Designing a minibinder against an Actinomycetes cupin

The binder covers a surface made mostly of loops, with a few strand and helix residues, on its target, a cupin domain-containing protein from Actinomycetes. It is 63 residues long and meets this surface mainly through two helices and a C-terminal tail.

Target sequence: MRLISETEERTTRTPAGLMAGLAAPSQGSNQISTWRVEMAADIDSPLHVITADQVWTITEGTWEFTVEGETVKATAGQTVVLAADEPRQFRVVSGPGQAIVAMLPTGQAGAPGNDARQNLPWAQ

Starting binder: NDDEEFEKQLDTAIYLLETQIKLAKEKVESGEESPEKAAEKLIKYAKDLIIAFLEGKLYKLMI

Here is the predicted structure of the unmutated complex.
Amino acid sequence: MRLISETEERTTRTPAGLMAGLAAPSQGSNQISTWRVEMAADIDSPLHVITADQVWTITEGTWEFTVEGETVKATAGQTVVLAADEPRQFRVVSGPGQAIVAMLPTGQAGAPGNDARQNLPWAQ
Amino acid sequence: NDDEEFEKQLDTAIYLLETQIKLAKEKVESGEESPEKAAEKLIKYAKDLIIAFLEGKLYKLMI
């Protein structure tokens, strides 16, 4: 059993906010990575893909998620599933936004129609 | 190998910038955002994109 606390070393600051690592292989979770997202309002993610399923549980703010032209709103206590390789775009419309995300540690980010992939350091 | 990785990162950076330009244009056309505000946000995004590209950290823009 491991108790995990957030650390600055495992936090990636981004233009939109931050990604704070929680469970990960480096922390003894070999099959599941989790992290906390903070995201500022009025910032839109690009349309992008992730190579593994992501489960987003919203803890603060009003978020909009768009997949295949369909947009859903999510607020605290709601969960959004973003399937592997499905192009997604999201924004925080009323915030600031917070969420907890779960994914296989091997999930990678990329652009649609491009085979380049990048590891997500907060998931490792 | 290094040339191939650079081209992949550059293609990703071009994609990220192009999609933000399209989004900014749509917001101005719909009246959601003023041209001045959209330009401000786009300039900031482009600066952050260039930094992320030079650092090899484009994942910061694809969360």
């Amino acid at each position: 059993m491991r108790l995990i606390s957030e650390t600055e070393e495992r936090t990636t600051r981004t233009p939109a906010g931050l990604m704070a690592g929680l469970a990960a292989p480096s922390q003894g979770s070999n099959q599941i990575s989790t992290w906390r997202v903070e995201m500022a309002a009025d910032i839109d993610s690009p349309l992008h893909v992730i190579t593994a399923d992501q489960v987003w549980t919203i803890t603060e703010g009003t978020w909009e998620f768009t997949v295949e032209g369909e947009t859903v709103k999510a607020t605290a206590g709601q969960t959004v599933v973003l399937a592997a390789d499905e192009p997604r775009q999201f924004r925080v419309v009323s915030g600031p936004g917070q969420a907890i995300v779960a994914m296989l540690p091997t999930g990678q980010a990329g652009a649609p129609g491009n085979d380049a992939r990048q590891n997500l350091p907060w998931a490792q | 190998n290094d040339d191939e990785e650079f081209e992949k990162q550059l293609d990703t950076a071009i994609y990220l910038l192009e999609t933000q330009i399209k989004l900014a244009k749509e917001k101005v056309e719909s009246g959601e955002e003023s041209p001045e505000k959209a330009a401000e946000k786009l300039i900031k995004y482009a600066k952050d994109l260039i930094i992320a590209f030079l650092e090899g950290k484009l994942y910061k823009l694809m969360i």

All structures and outcomes here are computed, so each verdict reflects a prediction and not an experiment. Each step mutates the baseline, the best binder so far, and mutations carry forward only when they improve on it. Residues belong to the binder unless identified as the target's.

Problem 1. Met62, in the tail, rests against target His48, Ala109, Gly110 and Gln118. Might the Met62Asn variant be expected to bind more poorly?

Solution. Yes, far poorer binding is expected. The binder can no longer be placed reliably on the target. A polar amide probably cannot replace methionine's nonpolar packing.

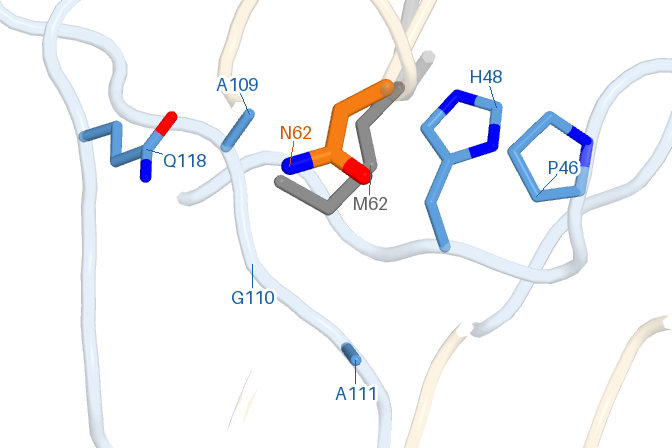
Met62Asn, with the old side chain gray, the new one orange, and target residues including His48, Ala109, Gly110 and Gln118 blue. Each close-up shows one of several predicted models, with close polar atoms joined by dashes; the discussion ignores those that don't recur across predictions.

Problem 2. Ile43, in the second helix, has no consistent target contact. True or false: Ile43Glu is predicted to favor binding.

Solution. False; it should disfavor binding. Tyr15 shifts from target Leu47 toward target Pro112 and Asn114, and Lys8 leaves target Ala116. The new charge may disturb the binder's own packing.

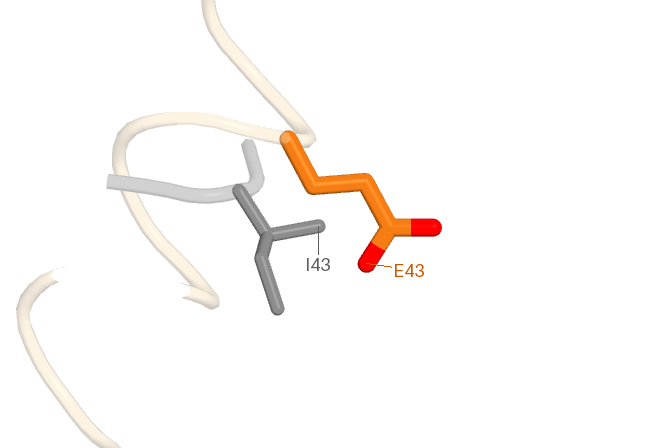
Ile43Glu, with no target residue near enough to draw.

Problem 3. Thr19, in the first helix, grazes target Pro46. Identify the impact of Thr19Ser on predicted binding strength.

Solution. Predicted strength increases, and Thr19Ser joins the baseline. Ser19 hydrogen-bonds to the backbone of target Leu47, although Leu58 loses its backbone bond to target Gln118. Removing the methyl group probably lets the hydroxyl approach the target loop.

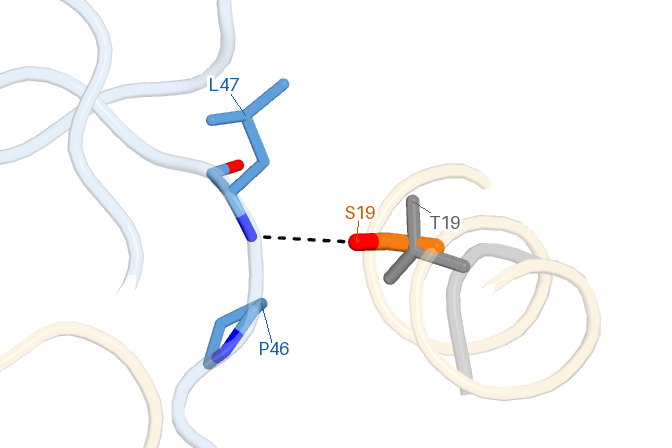
Thr19Ser beside target Pro46 and Leu47.

Problem 4. Asp48, in the second helix, lies against target Pro15. Would you expect Asp48Leu to loosen the binder's hold?

Solution. Yes, the modelled hold loosens greatly. Leucine still meets target Pro15, and the contacts do not explain the loss.

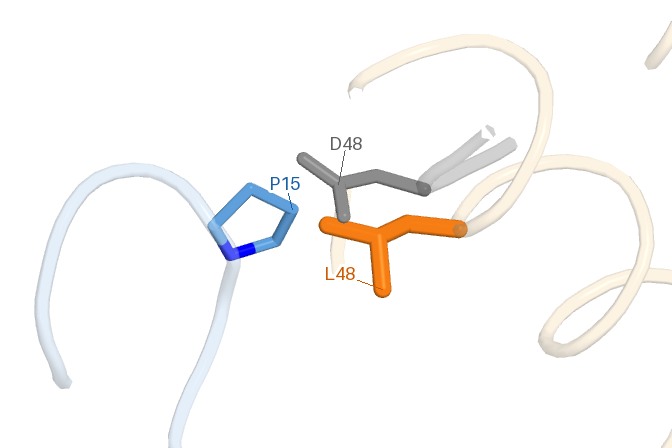
Asp48Leu beside target Pro15.

Problem 5. Glu32, in the loop between the helices, forms a salt bridge with target Arg91. State whether Glu32Gln should be favorable or unfavorable for binding.

Solution. Neither; it is predicted to be neutral. Glutamine only brushes target Arg91, suggesting that the bridge adds little.

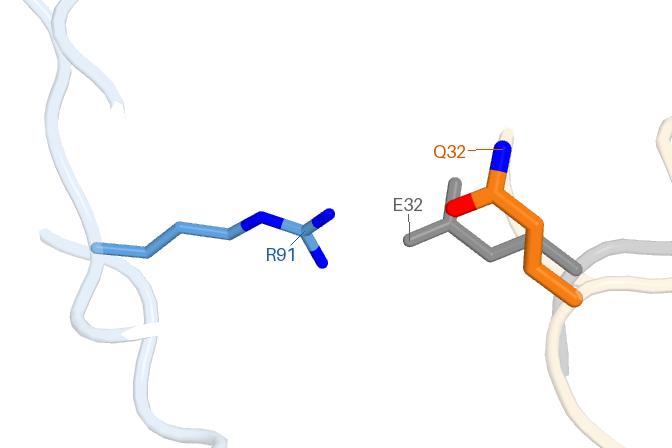
Glu32Gln near target Arg91.

Problem 6. Lys8, in the first helix, touches target Ala116, while Glu32 pairs with target Arg91. True or false: Lys8Leu+Glu32Gln strengthens predicted binding.

Solution. False; predicted binding is essentially unchanged. Leu8 keeps the contact with target Ala116, Gln32 disengages, and Leu23 meets target Gln89. Neither charge appears essential.

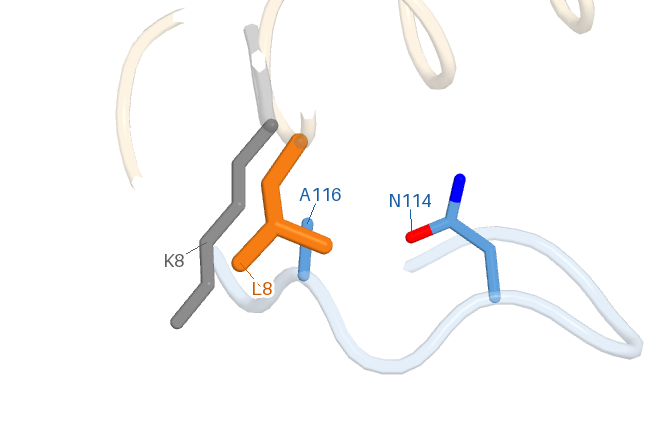
Lys8Leu with target Asn114 and Ala116.

Problem 7. Met62 sits against target His48, Ala109, Gly110 and Gln118. Might the Met62Ile variant be expected to bind more poorly?

Solution. No; binding should be similar. Isoleucine retains only target Ala109 and Gly110, while neighboring Ile63 trades target Phe90 for target His48. Alongside the asparagine result, this suggests that nonpolar character matters more here than exact shape.

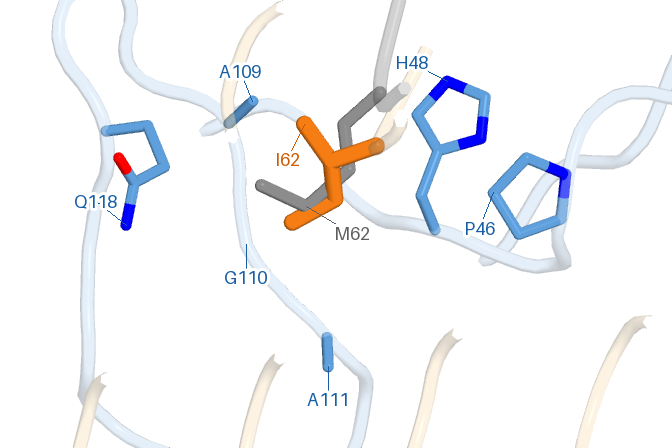
Met62Ile among target His48, Ala109, Gly110 and Gln118.

Problem 8. Ser19 bonds to the backbone of target Leu47, and Lys60, in the tail, lies along target Thr12 and Thr14. True or false: Ser19Glu+Lys60His is predicted to favor binding.

Solution. False; the pair should disfavor binding. Glu19 keeps the hydrogen bond and presses on target Pro46. His60 leaves target Thr12, bonds through its backbone to target Thr14, and reaches target Pro121 and Trp122, while Tyr59 loses that tryptophan. Crowding at 19 or rearrangement of the tail could be responsible, but this step cannot separate them.

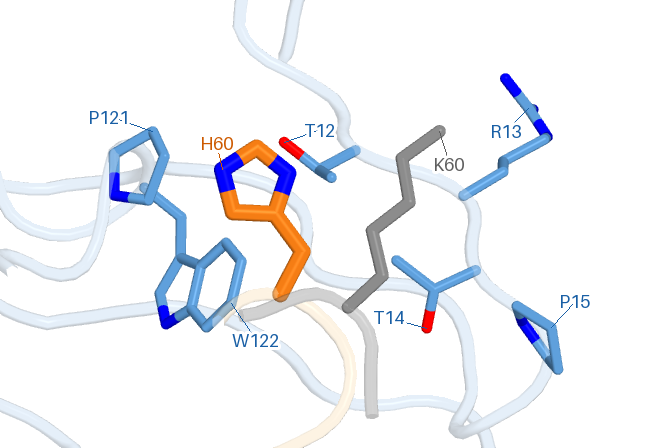
Lys60His with target Thr12, Thr14, Pro121 and Trp122.

Problem 9. Lys44, in the second helix, just reaches target Pro15. Identify the impact of Lys44Arg on predicted binding strength.

Solution. Computed strength is about the same. Arg44 makes no lasting target contact, so exchanging one positive side chain for another probably matters little.

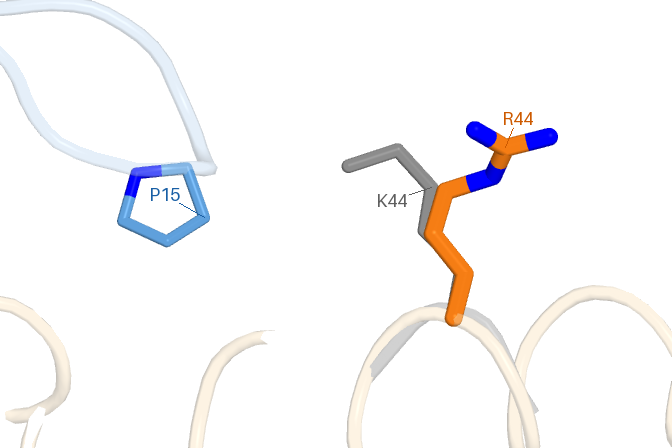
Lys44Arg near target Pro15.

Problem 10. Glu32 pairs with target Arg91, and Tyr59, in the tail, leans on target Pro121 and Trp122. Would you expect Glu32Asp+Tyr59Trp to loosen the hold?

Solution. Yes, the predicted hold loosens sharply. Asp32 loses the salt bridge. Trp59 keeps tyrosine's partners and also packs against target Thr12 and Gln118, while Lys60 loses target Thr12. Since Glu32Gln gives up the bridge harmlessly, the bulkier ring is the likelier cause, though neither mutation is tested alone.

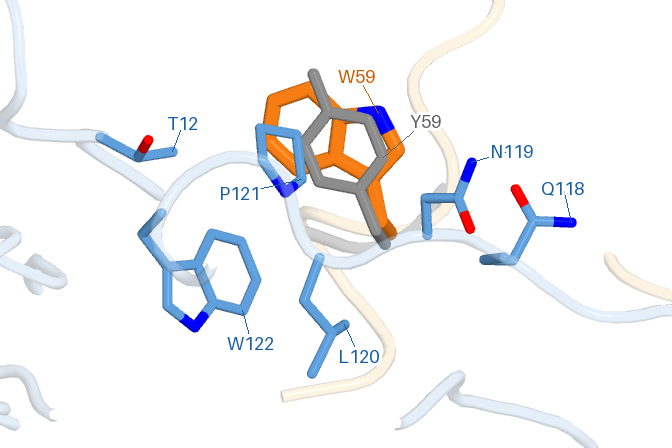
Tyr59Trp with target Thr12, Gln118, Pro121 and Trp122.

Problem 11. Lys44 makes only glancing contact with target Pro15. State whether Lys44Leu should be favorable or unfavorable for binding.

Solution. It is predicted to be unfavorable. Leu44 has no stable target contact, so the interface offers no clear explanation. Given that arginine is tolerated, this site may prefer a charged or polar residue.

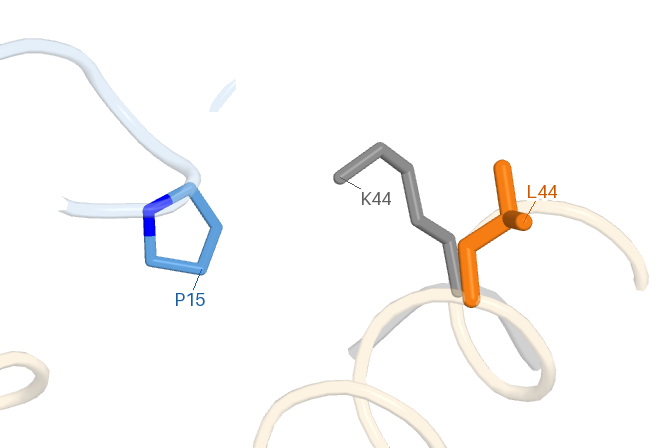
Lys44Leu near target Pro15.

Problem 12. Lys27, in the first helix, forms a salt bridge with target Asp44 but sits near the positive charge of target Arg91. True or false: Lys27Phe strengthens predicted binding.

Solution. False; computed binding hardly changes. The ring lies against both target residues, and Leu23 meets target Gln89. Added packing and relief of repulsion may offset the lost bridge.

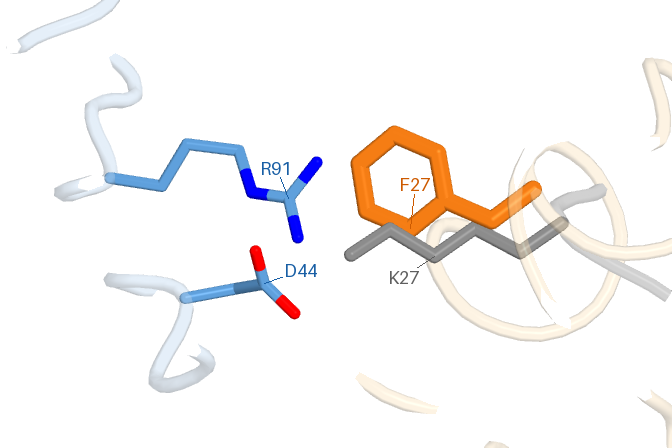
Lys27Phe with target Asp44 and Arg91.

Problem 13. Ser19 hydrogen-bonds to the backbone of target Leu47. Might the Ser19Ile variant be expected to bind more poorly?

Solution. Yes, much poorer binding is expected. Ile19 lacks the hydroxyl for that bond and merely skims target Pro112. Tyr15 also loses target Leu47 and shifts toward target Pro112 and Gly113. A branched, nonpolar side chain seems to push this part of the helix out of place.

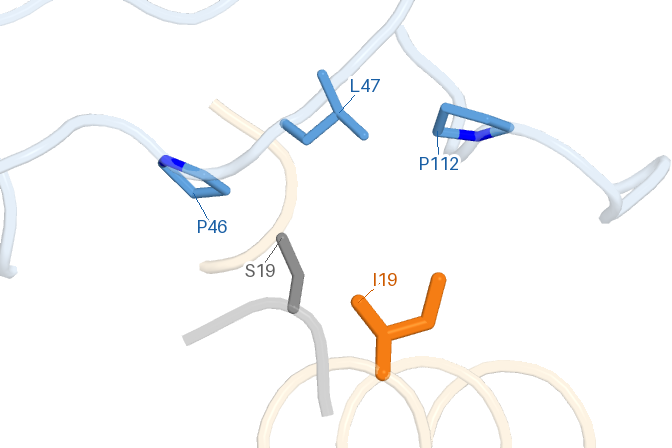
Ser19Ile with target Pro46, Leu47 and Pro112.

Problem 14. Lys27 pairs with target Asp44, close to the like-charged target Arg91. True or false: Lys27Arg is predicted to favor binding.

Solution. True, with a large predicted gain, and Lys27Arg joins the baseline. Arg27 keeps the salt bridge and packs against target Arg91 despite their shared charge. Leu23 meets target Gln89, and Leu58 regains its backbone bond to target Gln118. The flat, charged guanidinium group plausibly combines lysine's ion pairing with phenylalanine's packing.

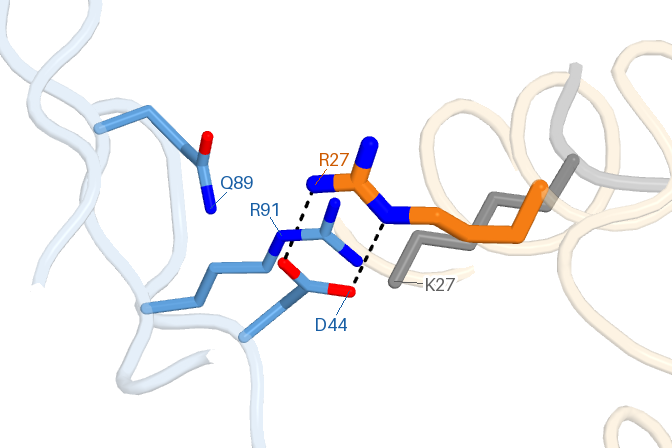
Lys27Arg with target Asp44, Gln89 and Arg91.

Problem 15. Glu7, early in the first helix, has no regular partner on the target. Identify the impact of Glu7Lys on predicted binding strength.

Solution. Predicted strength is essentially unaffected, although Leu58 loses its bond to target Gln118. Lys7 also finds no partner, which probably explains why charge reversal is tolerated.

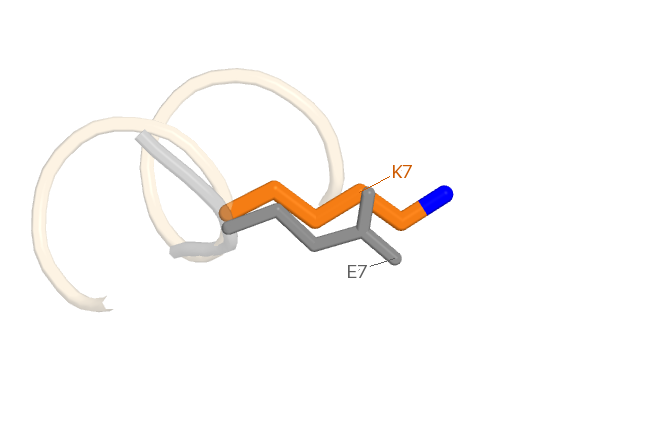
Glu7Lys, with no target residue close enough to show.

Problem 16. The binder's Thr12, in the first helix, lightly touches target Asn114 and Ala116. Would you expect Thr12Val to loosen the hold?

Solution. No, the modelled hold is about the same. Val12 settles against target Asn114, while Lys8 leaves target Ala116 and both Leu58 and Tyr59 lose backbone bonds to target Gln118. The gain and losses may balance.

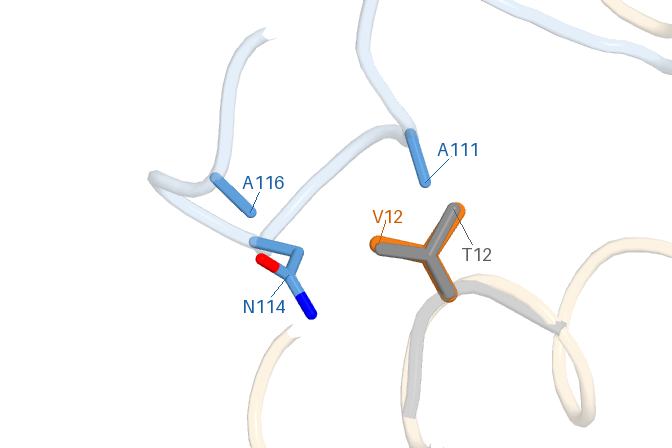
Thr12Val with target Ala111, Asn114 and Ala116.

Problem 17. Tyr15, in the first helix, nestles against target Leu47, Ala111 and Pro112 and hydrogen-bonds to that leucine's backbone. State whether Tyr15Leu should be favorable or unfavorable for binding.

Solution. Neither; the prediction looks neutral. Leu15 contacts target Ala111, Gly113 and Asn114, Ser19 packs against target Leu47, and Ile63 gains a backbone bond to target His48. These contacts may compensate for the missing ring and hydroxyl.

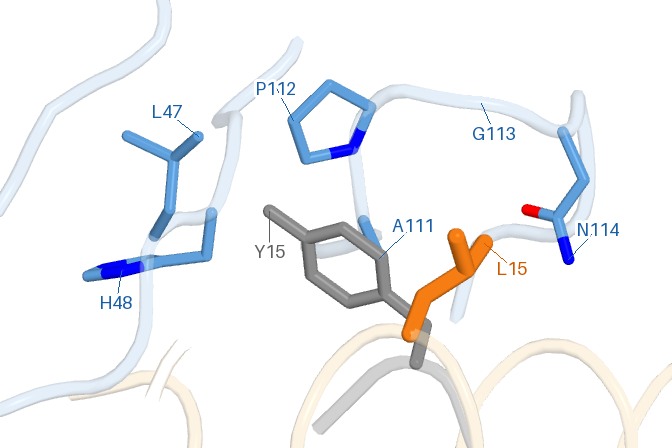
Tyr15Leu with target Leu47, Ala111, Pro112, Gly113 and Asn114.

Problem 18. Lys60 stretches along target Thr12 and Thr14. True or false: Lys60Met strengthens predicted binding.

Solution. False; predicted binding gets much weaker. Met60 keeps target Thr14 and adds a backbone bond to it, but loses target Thr12, and other tail contacts shift. His60 shows a similar pattern, hinting that lysine's reach or charge helps position the tail.

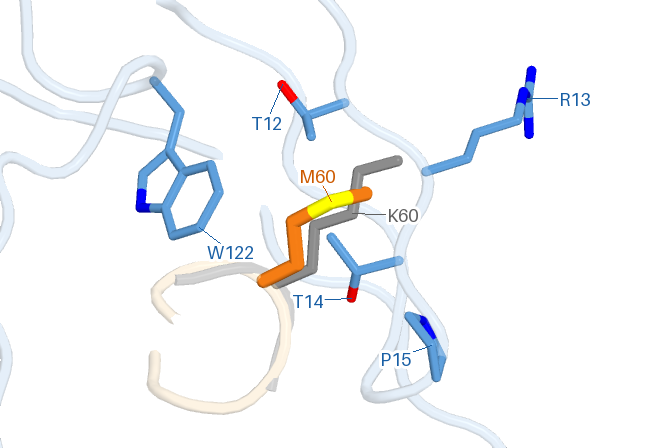
Lys60Met with target Thr12, Thr14 and Trp122.

Problem 19. Tyr15 bonds to the backbone of target Leu47 and touches target Leu47, Ala111 and Pro112, while the terminal Ile63 contacts target Met19, Phe90 and Trp122. Might the Tyr15Phe+Ile63Thr variant be expected to bind more poorly?

Solution. No; it should bind better, and both mutations join the baseline. Phe15 keeps all three packing partners without the hydrogen bond, and Thr63 retains only target Met19. Target Gln118 gains a backbone bond from Gly56 and packing from Tyr59 but loses Met62, and Lys60 leaves target Thr14. The tail may settle more comfortably, though neither mutation can be credited alone.

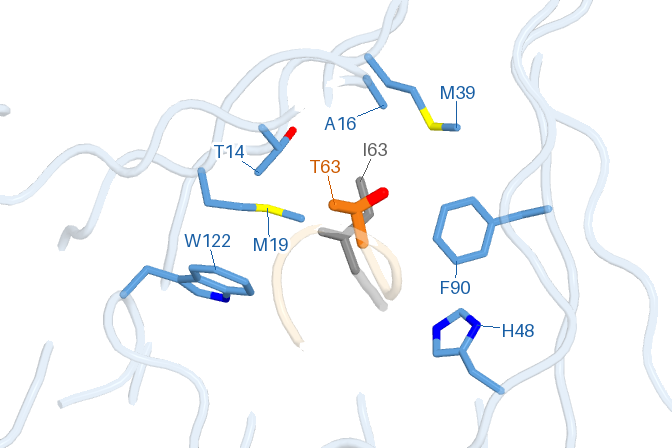
Ile63Thr with target Met19, Phe90 and Trp122.

The best design overall is Tyr15Phe+Thr19Ser+Lys27Arg+Ile63Thr. It is predicted to bind far better than the start, with a confidently modelled interface.

Final binder: NDDEEFEKQLDTAIFLLESQIKLAKERVESGEESPEKAAEKLIKYAKDLIIAFLEGKLYKLMT

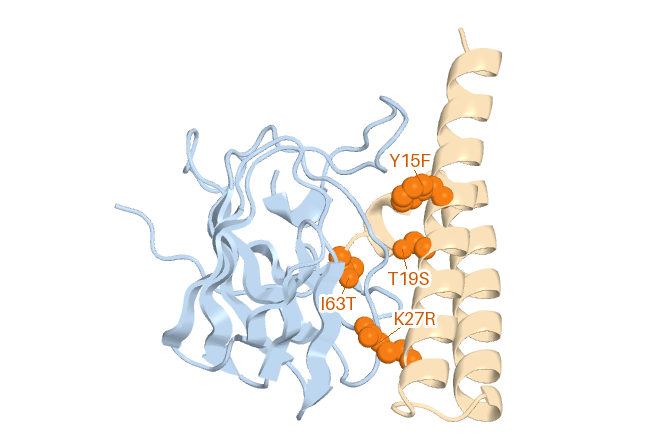
The final complex, with the target pale blue, the binder pale orange and the mutated side chains as orange spheres.

Along the first helix, the predictions favor a small hydrogen-bonding serine at 19, facing the backbone of target Leu47, and arginine at 27, engaging target Asp44 and Arg91. Position 15 appears to need nonpolar packing near target Ala111 more than a hydroxyl. In the tail, they favor keeping Tyr59 against target Pro121 and Trp122, Lys60 against target Thr12, and a nonpolar residue at 62 over target Ala109 and Gly110. Threonine suits 63, at least alongside Phe15, and positions 7, 8, 12 and 32 allow some latitude.

The predictions argue against isoleucine at 19, asparagine at 62, methionine at 60 and, less certainly, tryptophan at 59. They also favor keeping Ile43, Asp48 and a positive residue at 44 in the second helix, even though these touch the target little or not at all.